Questions and predictions on an antibody for a Bordetella DUF1508 domain

How can an antibody hold a surface that is oily and polar at once? The site offers aromatic rings and other nonpolar side chains, but acids and an arginine sit among them, and strand backbone is open to hydrogen bonding. A binder must cover the greasy parts without stranding the polar ones.

The target is a DUF1508 domain-containing protein from Bordetella; the sequence used may be one domain of it. The structures here are computed models, and whether each mutation strengthens, weakens or preserves binding is likewise a calculation, not a measurement.

Target sequence: MGEAETDWRQADDYYWAGAPGWTICRVWVGGAYRYELWHTRDGVGRMVGSRASFQGAVALFEQQAKG

Starting antibody, heavy then light variable domain: VH: QVQLVQSGAEVKKPGSSVKVSCKASGGTLRNYIISWVRQAPGQGLEWMGWILLKLGMANYAQKFQGRVIITADESSNTAYMELNSLKSEDTAVYYCAKDLHAAIKGFGLNFNLILDIWGQGTMVTVSS VL: DIVLTQTPLSLPVSLGDQASISCRSSQSLVDGVGNNFLHWYLQKPGQSPKLLIYKASNRASGVPDRFSGSGSGTDFTLKISRVEAEDLGVYFCSQSVQPHIATFGAGTKLELK

A model of the two together, with the target as the first chain:
Amino acid sequence: MGEAETDWRQADDYYWAGAPGWTICRVWVGGAYRYELWHTRDGVGRMVGSRASFQGAVALFEQQAKG
Amino acid sequence: QVQLVQSGAEVKKPGSSVKVSCKASGGTLRNYIISWVRQAPGQGLEWMGWILLKLGMANYAQKFQGRVIITADESSNTAYMELNSLKSEDTAVYYCAKDLHAAIKGFGLNFNLILDIWGQGTMVTVSS
Amino acid sequence: DIVLTQTPLSLPVSLGDQASISCRSSQSLVDGVGNNFLHWYLQKPGQSPKLLIYKASNRASGVPDRFSGSGSGTDFTLKISRVEAEDLGVYFCSQSVQPHIATFGAGTKLELK
Repeated sequence: MGEAETDWRQADDYYWAGAPGWTICRVWVGGAYRYELWHTRDGVGRMVGSRASFQGAVALFEQQAKG
Repeated sequence: QVQLVQSGAEVKKPGSSVKVSCKASGGTLRNYIISWVRQAPGQGLEWMGWILLKLGMANYAQKFQGRVIITADESSNTAYMELNSLKSEDTAVYYCAKDLHAAIKGFGLNFNLILDIWGQGTMVTVSS
Repeated sequence: DIVLTQTPLSLPVSLGDQASISCRSSQSLVDGVGNNFLHWYLQKPGQSPKLLIYKASNRASGVPDRFSGSGSGTDFTLKISRVEAEDLGVYFCSQSVQPHIATFGAGTKLELK
């Protein structure tokens, strides 16, 4: 059994906050939405990856949390 | 309406750091994507990175990754660019610029960068 | 990486001339819905750059209609129908079809003969 599901709070119609330092944002790219997973550490944010769905970005986060 | 005013010119020695400020007026900086662009004397424009304070997000051009830090302070409505380990080839005018778009409700964020409003520039001279 | 190539690098003109500046991209700048993410900036002597044209053909606020942009995909043109003294300076193309980053061309200097 994996870690308890992280709650993603939708803070705006285009972004969600999860575990401390983790954000998913919806980005418009060429006529479609992409969901970008971002991680901020020591005040520096970087994009971890991009997926076609919100659930895809959450799955990407879960891969990072496992290591 | 929105204006960006930058800090004054600086003269620095190789190996030191510089921190340039960019104060916004006529708008709320935390809602803008603010880019930094530099121009060496007689040369073209080079995009360095951006910050979106509202979401705590920043992105850097690969060339500057590890040497540049872009930050912002909501209370002073000011963005900052710090460039470390300065070399003579870092001599340039440094510009901040506000992106034309920030967020488009119903579409999500737009990160196709279009630099609408520019600061006046800050000359940084690196010499021994 | 996307490379933008501007031609010419220097364009001598007389006032009243028509001027044409080219920007070619190593990769297509059109997105999935037909928008071309190619932009034009003017840097007048001693000034910061100013946005002239965005998404190939849209004039920015306050830009006179003597400026027009055209092109699609990899080949783009900025035209000035009648050059005025205030148009002198360096013209840069820029692309942002790739989200999160921007690239600039080397510039074209529009100057008096």

H: marks the antibody's heavy chain and L: its light chain, each numbered sequentially. Residues without a prefix belong to the target. In the starting model, H:Trp50 and H:Met57 lie against Trp38, H:Leu55 covers Tyr15, and H:Phe111 covers Val27. H:Leu109 pairs its backbone with Arg26 and Trp28, while L:His100 hydrogen-bonds to Glu36. Each candidate below is compared with the running best at that point.

1. What does H:Leu109 to Gln do, in the middle of CDR-H3?
Prediction: Predicted affinity falls. The leucine lies against Tyr14 and Cys25, and its backbone pairs with Arg26 and Trp28. The model gives no dependable placement for the glutamine, so its contacts cannot be described. A likely reason is that a polar side chain suits this nonpolar spot less well. The starting design remains the running best.

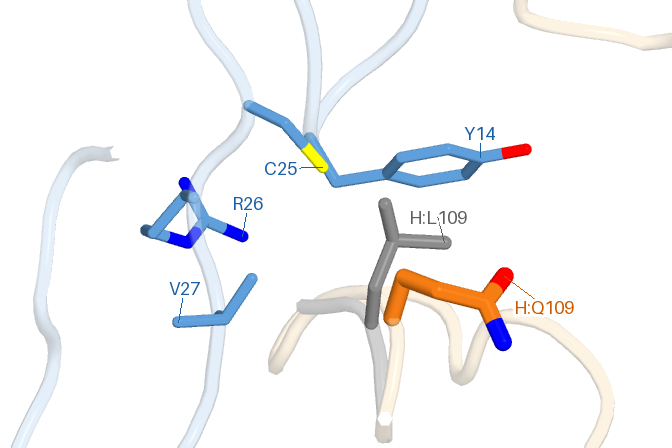
Close-up of H:Leu109 to Gln, old side chain gray and new one orange, with target Tyr14, Cys25, Arg26 and Val27 in blue. These views use one predicted model apiece and draw its polar contacts as dashes; the discussion ignores those that don't recur across predictions.

2. What follows from H:Met57 to Arg in CDR-H2?
Prediction: The mutation is computed to be strongly unfavorable. Methionine rests on Cys25 and Trp38; the arginine has no reliable modelled position. Placing a positive charge where a nonpolar side chain sat probably costs more than it returns. The running best is unchanged.

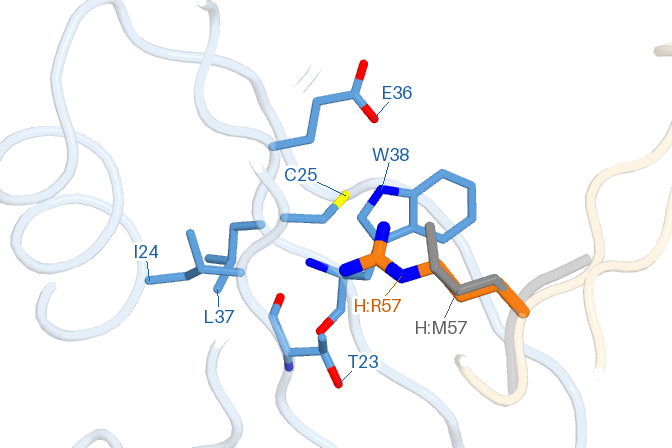
Close-up of H:Met57 to Arg, the variant laid onto the earlier design's pose, with target Thr23, Ile24, Cys25, Glu36, Leu37 and Trp38.

3. What happens when H:Phe107 to Gly in CDR-H3 is combined with L:Gly32 to Asn in CDR-L1?
Prediction: The pair is expected to help. The phenylalanine covers Trp28 and makes a backbone hydrogen bond to Tyr33; glycine gives up both but makes a backbone hydrogen bond to Arg26. On the light chain, Gly32 only grazes Gly30, whereas asparagine rests firmly on it. That fuller light-chain contact may contribute, but no candidate separates the two mutations. Both are carried forward in the new running best.

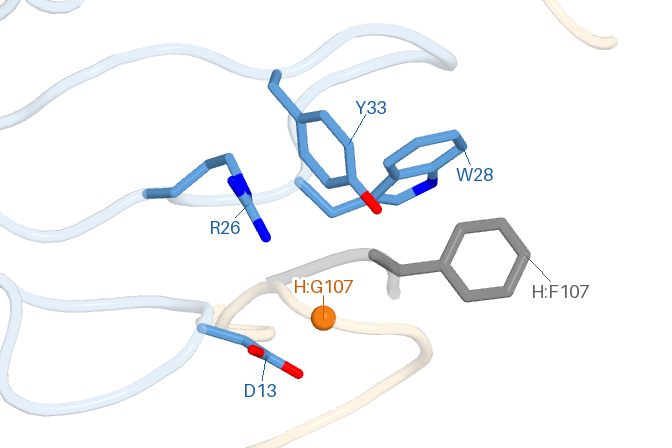
Close-up of H:Phe107 to Gly, with target Asp13, Arg26, Trp28 and Tyr33.

4. With glycine now at that position, what does H:Gly107 to Met change?
Prediction: The mutation is predicted to be harmless, with binding about level. Methionine keeps the backbone hydrogen bond to Arg26, adds one to Tyr33, and touches Asp13 and Tyr33. These extra contacts bring no predicted gain, and the model does not show why. Glycine stays in the running best.

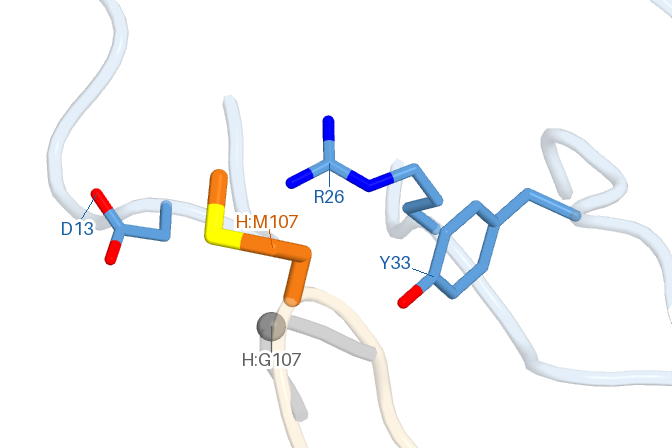
Close-up of H:Gly107 to Met, with target Asp13, Arg26 and Tyr33.

5. Would an uncharged polar side chain serve at the CDR-H2 methionine, as in H:Met57 to Gln?
Prediction: This candidate is predicted to diminish binding. Glutamine still lies on Trp38 but loses the methionine's contact with Cys25. The likely cost is polarity in a nonpolar setting, a milder form of the problem inferred for arginine. Methionine is retained.

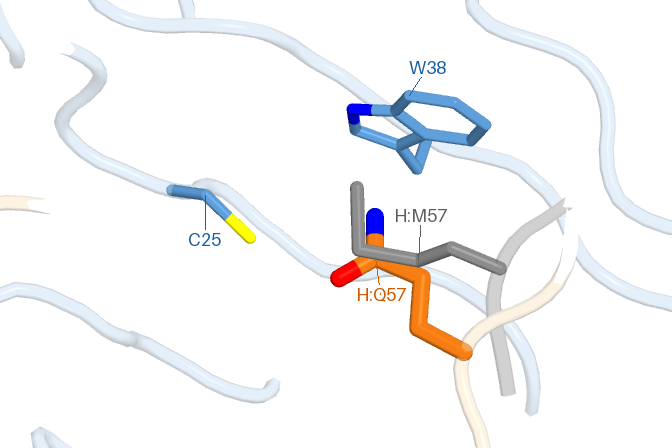
Close-up of H:Met57 to Gln, with target Cys25 and Trp38.

6. What if CDR-H3 receives two large aromatic side chains together, H:Gly107 to Tyr and H:Phe111 to Trp?
Prediction: Predicted affinity drops sharply. Before the change, Gly107 makes its backbone hydrogen bond to Arg26 and Phe111 covers Val27. Neither new side chain has a trustworthy placement. The added bulk may fit poorly, but the harm cannot be assigned to either mutation. Neither is kept.

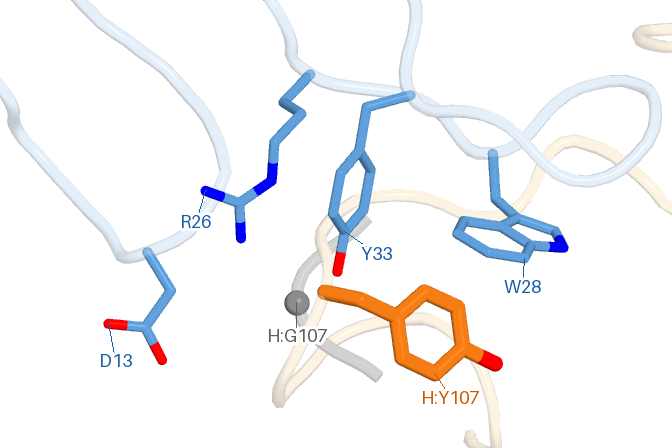
Close-up of H:Gly107 to Tyr, with target Asp13, Arg26, Trp28 and Tyr33.

7. What does H:Ile104 to Pro do, earlier in CDR-H3?
Prediction: The mutation is predicted to be helpful. Isoleucine already rests on Tyr14. Proline keeps that contact and adds a backbone hydrogen bond to the same residue. The gain plausibly comes from meeting both the nonpolar and the polar side of Tyr14. Proline joins the running best.

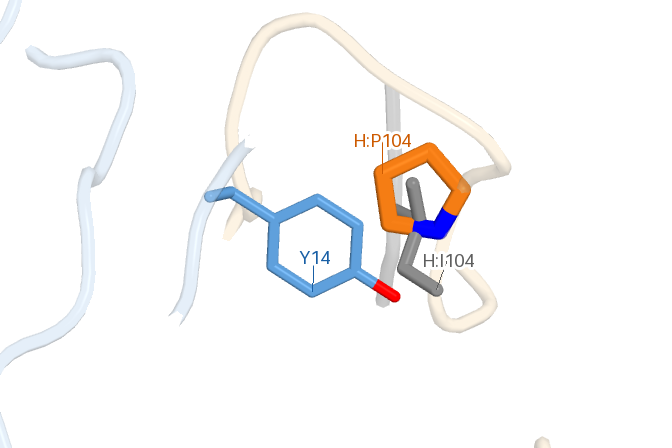
Close-up of H:Ile104 to Pro, with target Tyr14.

8. How does the interface respond to H:Leu55 to Trp in CDR-H2 together with H:Asn112 to Arg in CDR-H3?
Prediction: The combination is expected to hurt badly. Leu55 lies on Tyr15, while Asn112 makes only slight contact with Trp28. Neither replacement can be placed with confidence. Both are much larger than what they replace, so crowding is possible, but the pair does not reveal which mutation matters. The running best stands.

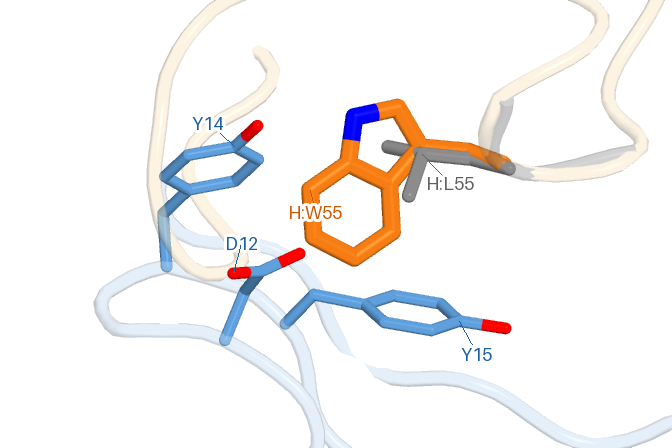
Close-up of H:Leu55 to Trp, the variant laid onto the earlier design's pose, with target Asp12, Tyr14 and Tyr15.

9. What is the effect of H:Gly108 to Arg, beside the CDR-H3 leucine?
Prediction: Binding is predicted to weaken. Glycine lightly touches Tyr14, Arg26, Trp28 and Tyr33; arginine leans on Trp28 and Tyr33. Meanwhile, backbone hydrogen bonds disappear from H:Gly56 to Thr40, H:Gly107 to Asp13 and H:Leu109 to Arg26. A second positive charge near Arg26 may be part of the cost. Glycine remains.

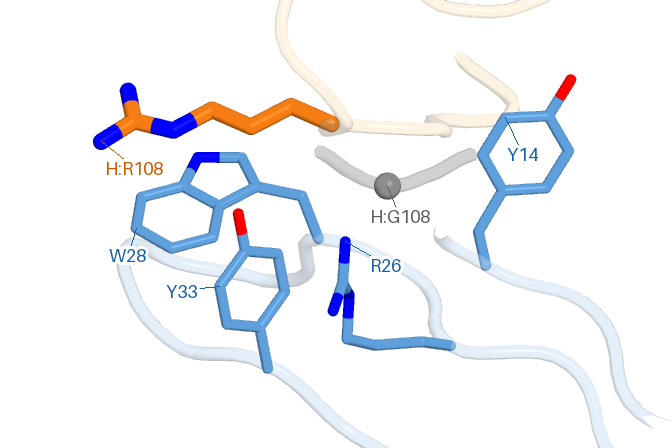
Close-up of H:Gly108 to Arg, with target Tyr14, Arg26, Trp28 and Tyr33.

10. Returning to CDR-H2, what does H:Met57 to Leu do?
Prediction: The mutation is predicted to boost binding. Leucine stays on Trp38 but no longer reaches Cys25, which H:Leu55 now touches, and H:Asn59 gains contact with Trp38. In exchange, H:Gly56 loses its backbone hydrogen bond to Thr40 and L:His100 its contact with Met47. A compact nonpolar side chain seems to suit this spot, in line with the poorer predictions for arginine and glutamine. Leucine is carried forward.

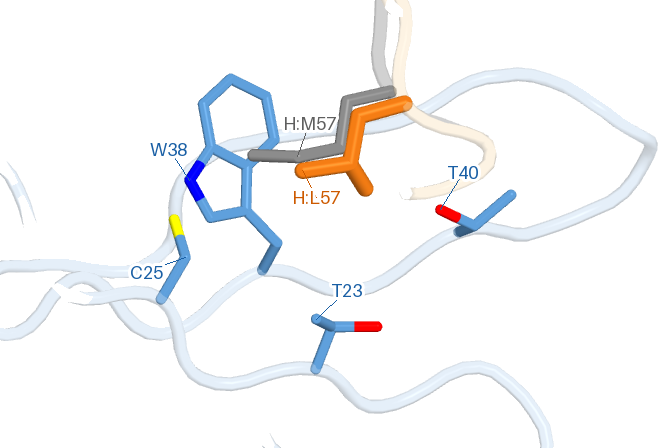
Close-up of H:Met57 to Leu, with target Thr23, Cys25, Trp38 and Thr40.

11. What if the glycine beside Leu109 gains a small nonpolar side chain, H:Gly108 to Val?
Prediction: Predicted affinity is essentially unchanged. Valine rests on Trp28, H:Ala103 gains contact and a backbone hydrogen bond with Tyr14, and H:Gly106 gains a backbone hydrogen bond to Asp12. Against that, H:Pro104 leaves Tyr14, and H:Gly107 loses its backbone hydrogen bonds to Asp13 and Arg26. Gains and losses probably offset each other. The running best keeps glycine.

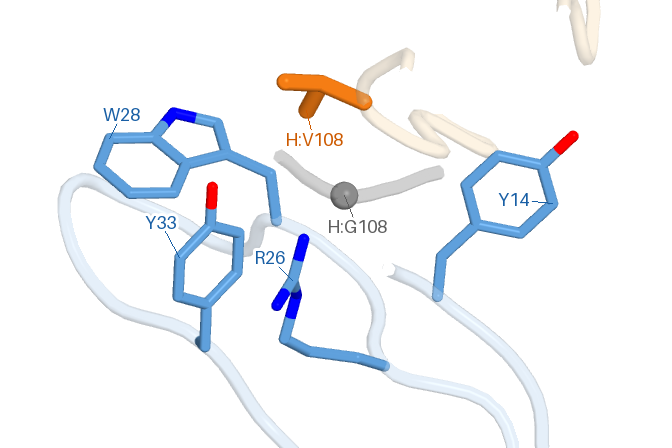
Close-up of H:Gly108 to Val, with target Tyr14, Arg26, Trp28 and Tyr33.

12. Can a small polar side chain take the next glycine's place, as in H:Gly107 to Ser?
Prediction: The mutation is computed to be unfavorable. Glycine makes backbone hydrogen bonds to Asp13 and Arg26. Serine keeps the one to Arg26, loses the one to Asp13, and adds a hydrogen bond to Tyr33; L:His100 also touches Met47 again. Losing the link to the acidic Asp13 may outweigh these additions. Serine is not adopted.

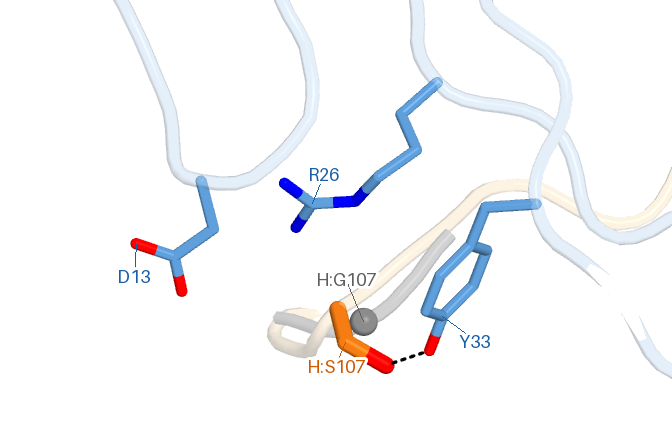
Close-up of H:Gly107 to Ser, with target Asp13, Arg26 and Tyr33.

13. And if H:Gly107 to Ser is paired with L:Asp31 to Glu in CDR-L1?
Prediction: The pair is predicted to be harmful. Serine again keeps only the backbone hydrogen bond to Arg26, this time without one to Tyr33. Glutamate, still negatively charged, touches Gly30 just as aspartate does. Serine alone was already predicted to hurt, so the glutamate's own effect stays unknown. Neither mutation enters the running best.

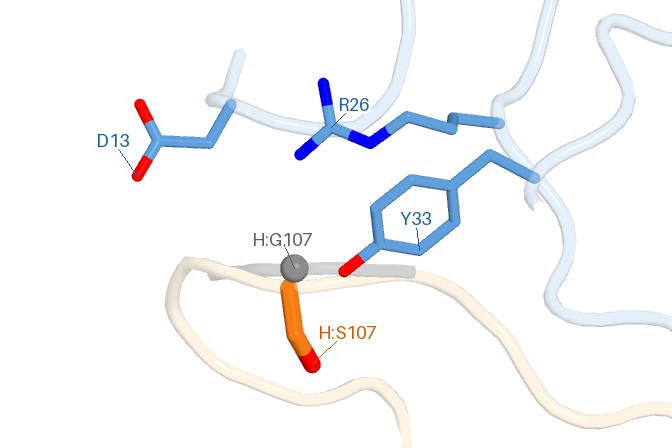
Close-up of H:Gly107 to Ser in the paired candidate, with target Asp13, Arg26 and Tyr33.

14. What does a long charged side chain do in CDR-H2, as in H:Gly56 to Arg?
Prediction: Little change is expected in binding. Glycine only brushes Thr40, and arginine does the same, while L:His100 regains contact with Met47. The charge is probably tolerated because this position meets so little of the target. The running best is left as it was.

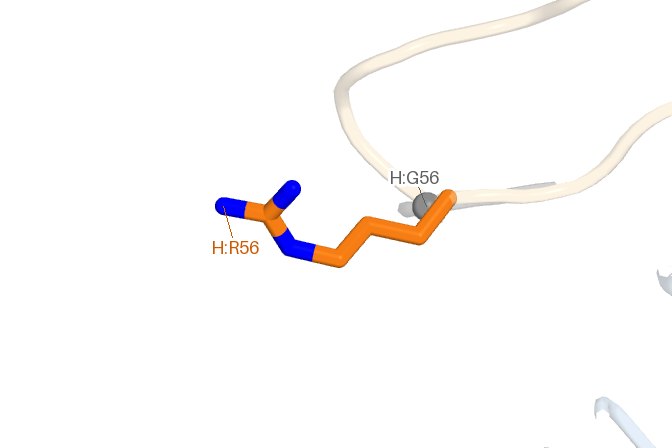
Close-up of H:Gly56 to Arg, where no target residue is close enough to be drawn.

15. What results from H:Asn110 to Arg in CDR-H3?
Prediction: Predicted affinity falls steeply. Asparagine has no lasting contact with the target, whereas arginine lies on Trp28, and L:His100 touches Met47. Elsewhere, H:Leu55 leaves Cys25, H:Asn59 leaves Trp38, and H:Pro104 loses its backbone hydrogen bond to Tyr14. The new contact apparently does not repay those losses. Asparagine stays.

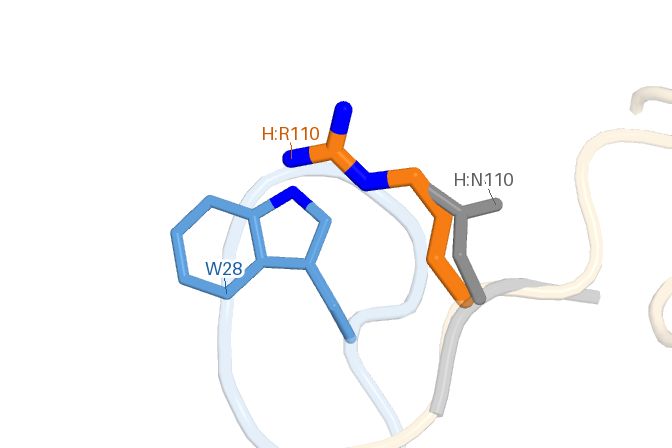
Close-up of H:Asn110 to Arg, with target Trp28.

16. What does H:Ala102 to Pro do near the start of CDR-H3?
Prediction: The mutation is expected to be severely harmful. Alanine makes no lasting target contact, and the proline has no dependable position, so the contacts do not explain the result. Proline restricts the backbone, which might disturb the loop. Alanine is kept.

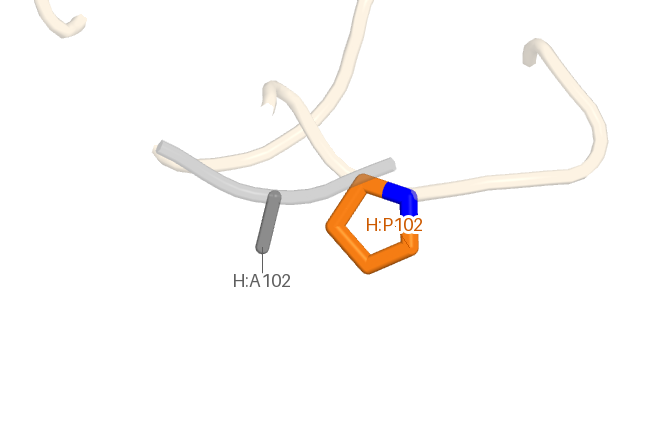
Close-up of H:Ala102 to Pro, where no target residue is close enough to be drawn.

17. What is the effect of trimming the proline adopted earlier, H:Pro104 to Ala?
Prediction: Binding is predicted to diminish. Proline both touches Tyr14 and makes a backbone hydrogen bond to it; alanine holds neither, and H:Gly107 loses its backbone hydrogen bond to Asp13. The smaller side chain probably offers Tyr14 too little nonpolar surface. Proline remains in the running best.

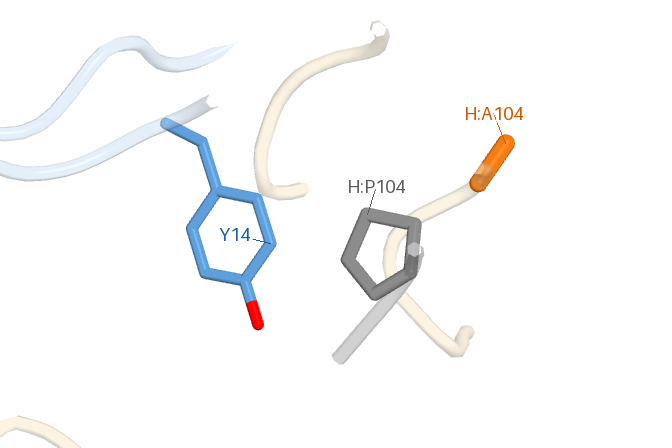
Close-up of H:Pro104 to Ala, with target Tyr14.

18. What happens with H:Phe111 to Arg, late in CDR-H3?
Prediction: The mutation is computed to be highly unfavorable. Phenylalanine covers Val27; the arginine has no reliable placement. Replacing a nonpolar ring with a positive charge beside valine is the likely problem. Phenylalanine stays.

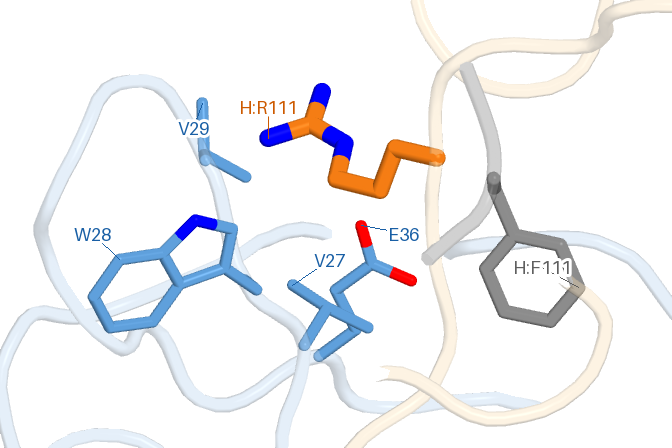
Close-up of H:Phe111 to Arg, with target Val27, Trp28, Val29 and Glu36.

The overall best is therefore the design with H:Phe107 to Gly, L:Gly32 to Asn, H:Ile104 to Pro and H:Met57 to Leu. It is predicted to bind far better than the start, though its modelled interface earns only moderate confidence.

Final antibody, heavy then light variable domain: VH: QVQLVQSGAEVKKPGSSVKVSCKASGGTLRNYIISWVRQAPGQGLEWMGWILLKLGLANYAQKFQGRVIITADESSNTAYMELNSLKSEDTAVYYCAKDLHAAPKGGGLNFNLILDIWGQGTMVTVSS VL: DIVLTQTPLSLPVSLGDQASISCRSSQSLVDNVGNNFLHWYLQKPGQSPKLLIYKASNRASGVPDRFSGSGSGTDFTLKISRVEAEDLGVYFCSQSVQPHIATFGAGTKLELK

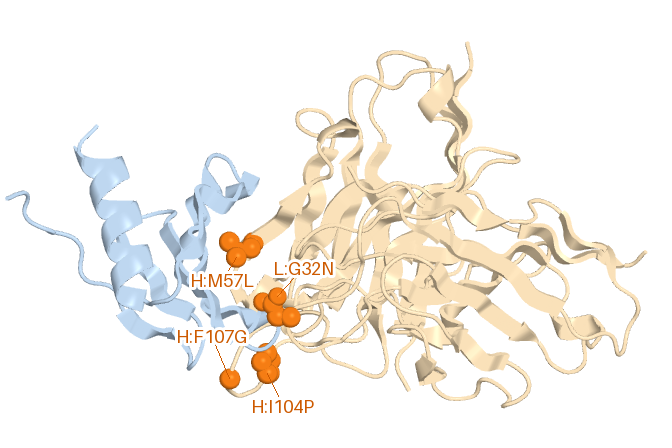
The whole final complex, target pale blue and binder pale orange, with the side chains that differ from the start as orange spheres.

What does this target want from a binder? The predictions favor nonpolar side chains at the core: leucine at H:57 against Trp38, leucine at H:109 against Tyr14 and Cys25, and phenylalanine at H:111 over Val27. Polar or charged replacements tested there are all predicted to hurt. Proline is favored at H:104, where it meets Tyr14 better than isoleucine or alanine.

At H:107, glycine is the safest choice: methionine is predicted to be neutral and serine harmful, so size alone is no guide. H:108 tolerates valine but not arginine, and H:56 accepts arginine. Arginine at H:110 and proline at H:102 are best avoided, even though the original residues there hardly meet the target.

Some doubts remain. The benefit of L:Asn32 was never separated from that of H:Gly107, and the harm from tryptophan at H:55 or H:111 was seen only alongside another mutation. In the final model, H:Lys54 forms a salt bridge with Asp12 and L:His100 hydrogen-bonds to Glu36; both suit the target's acids, but neither was tested by mutation.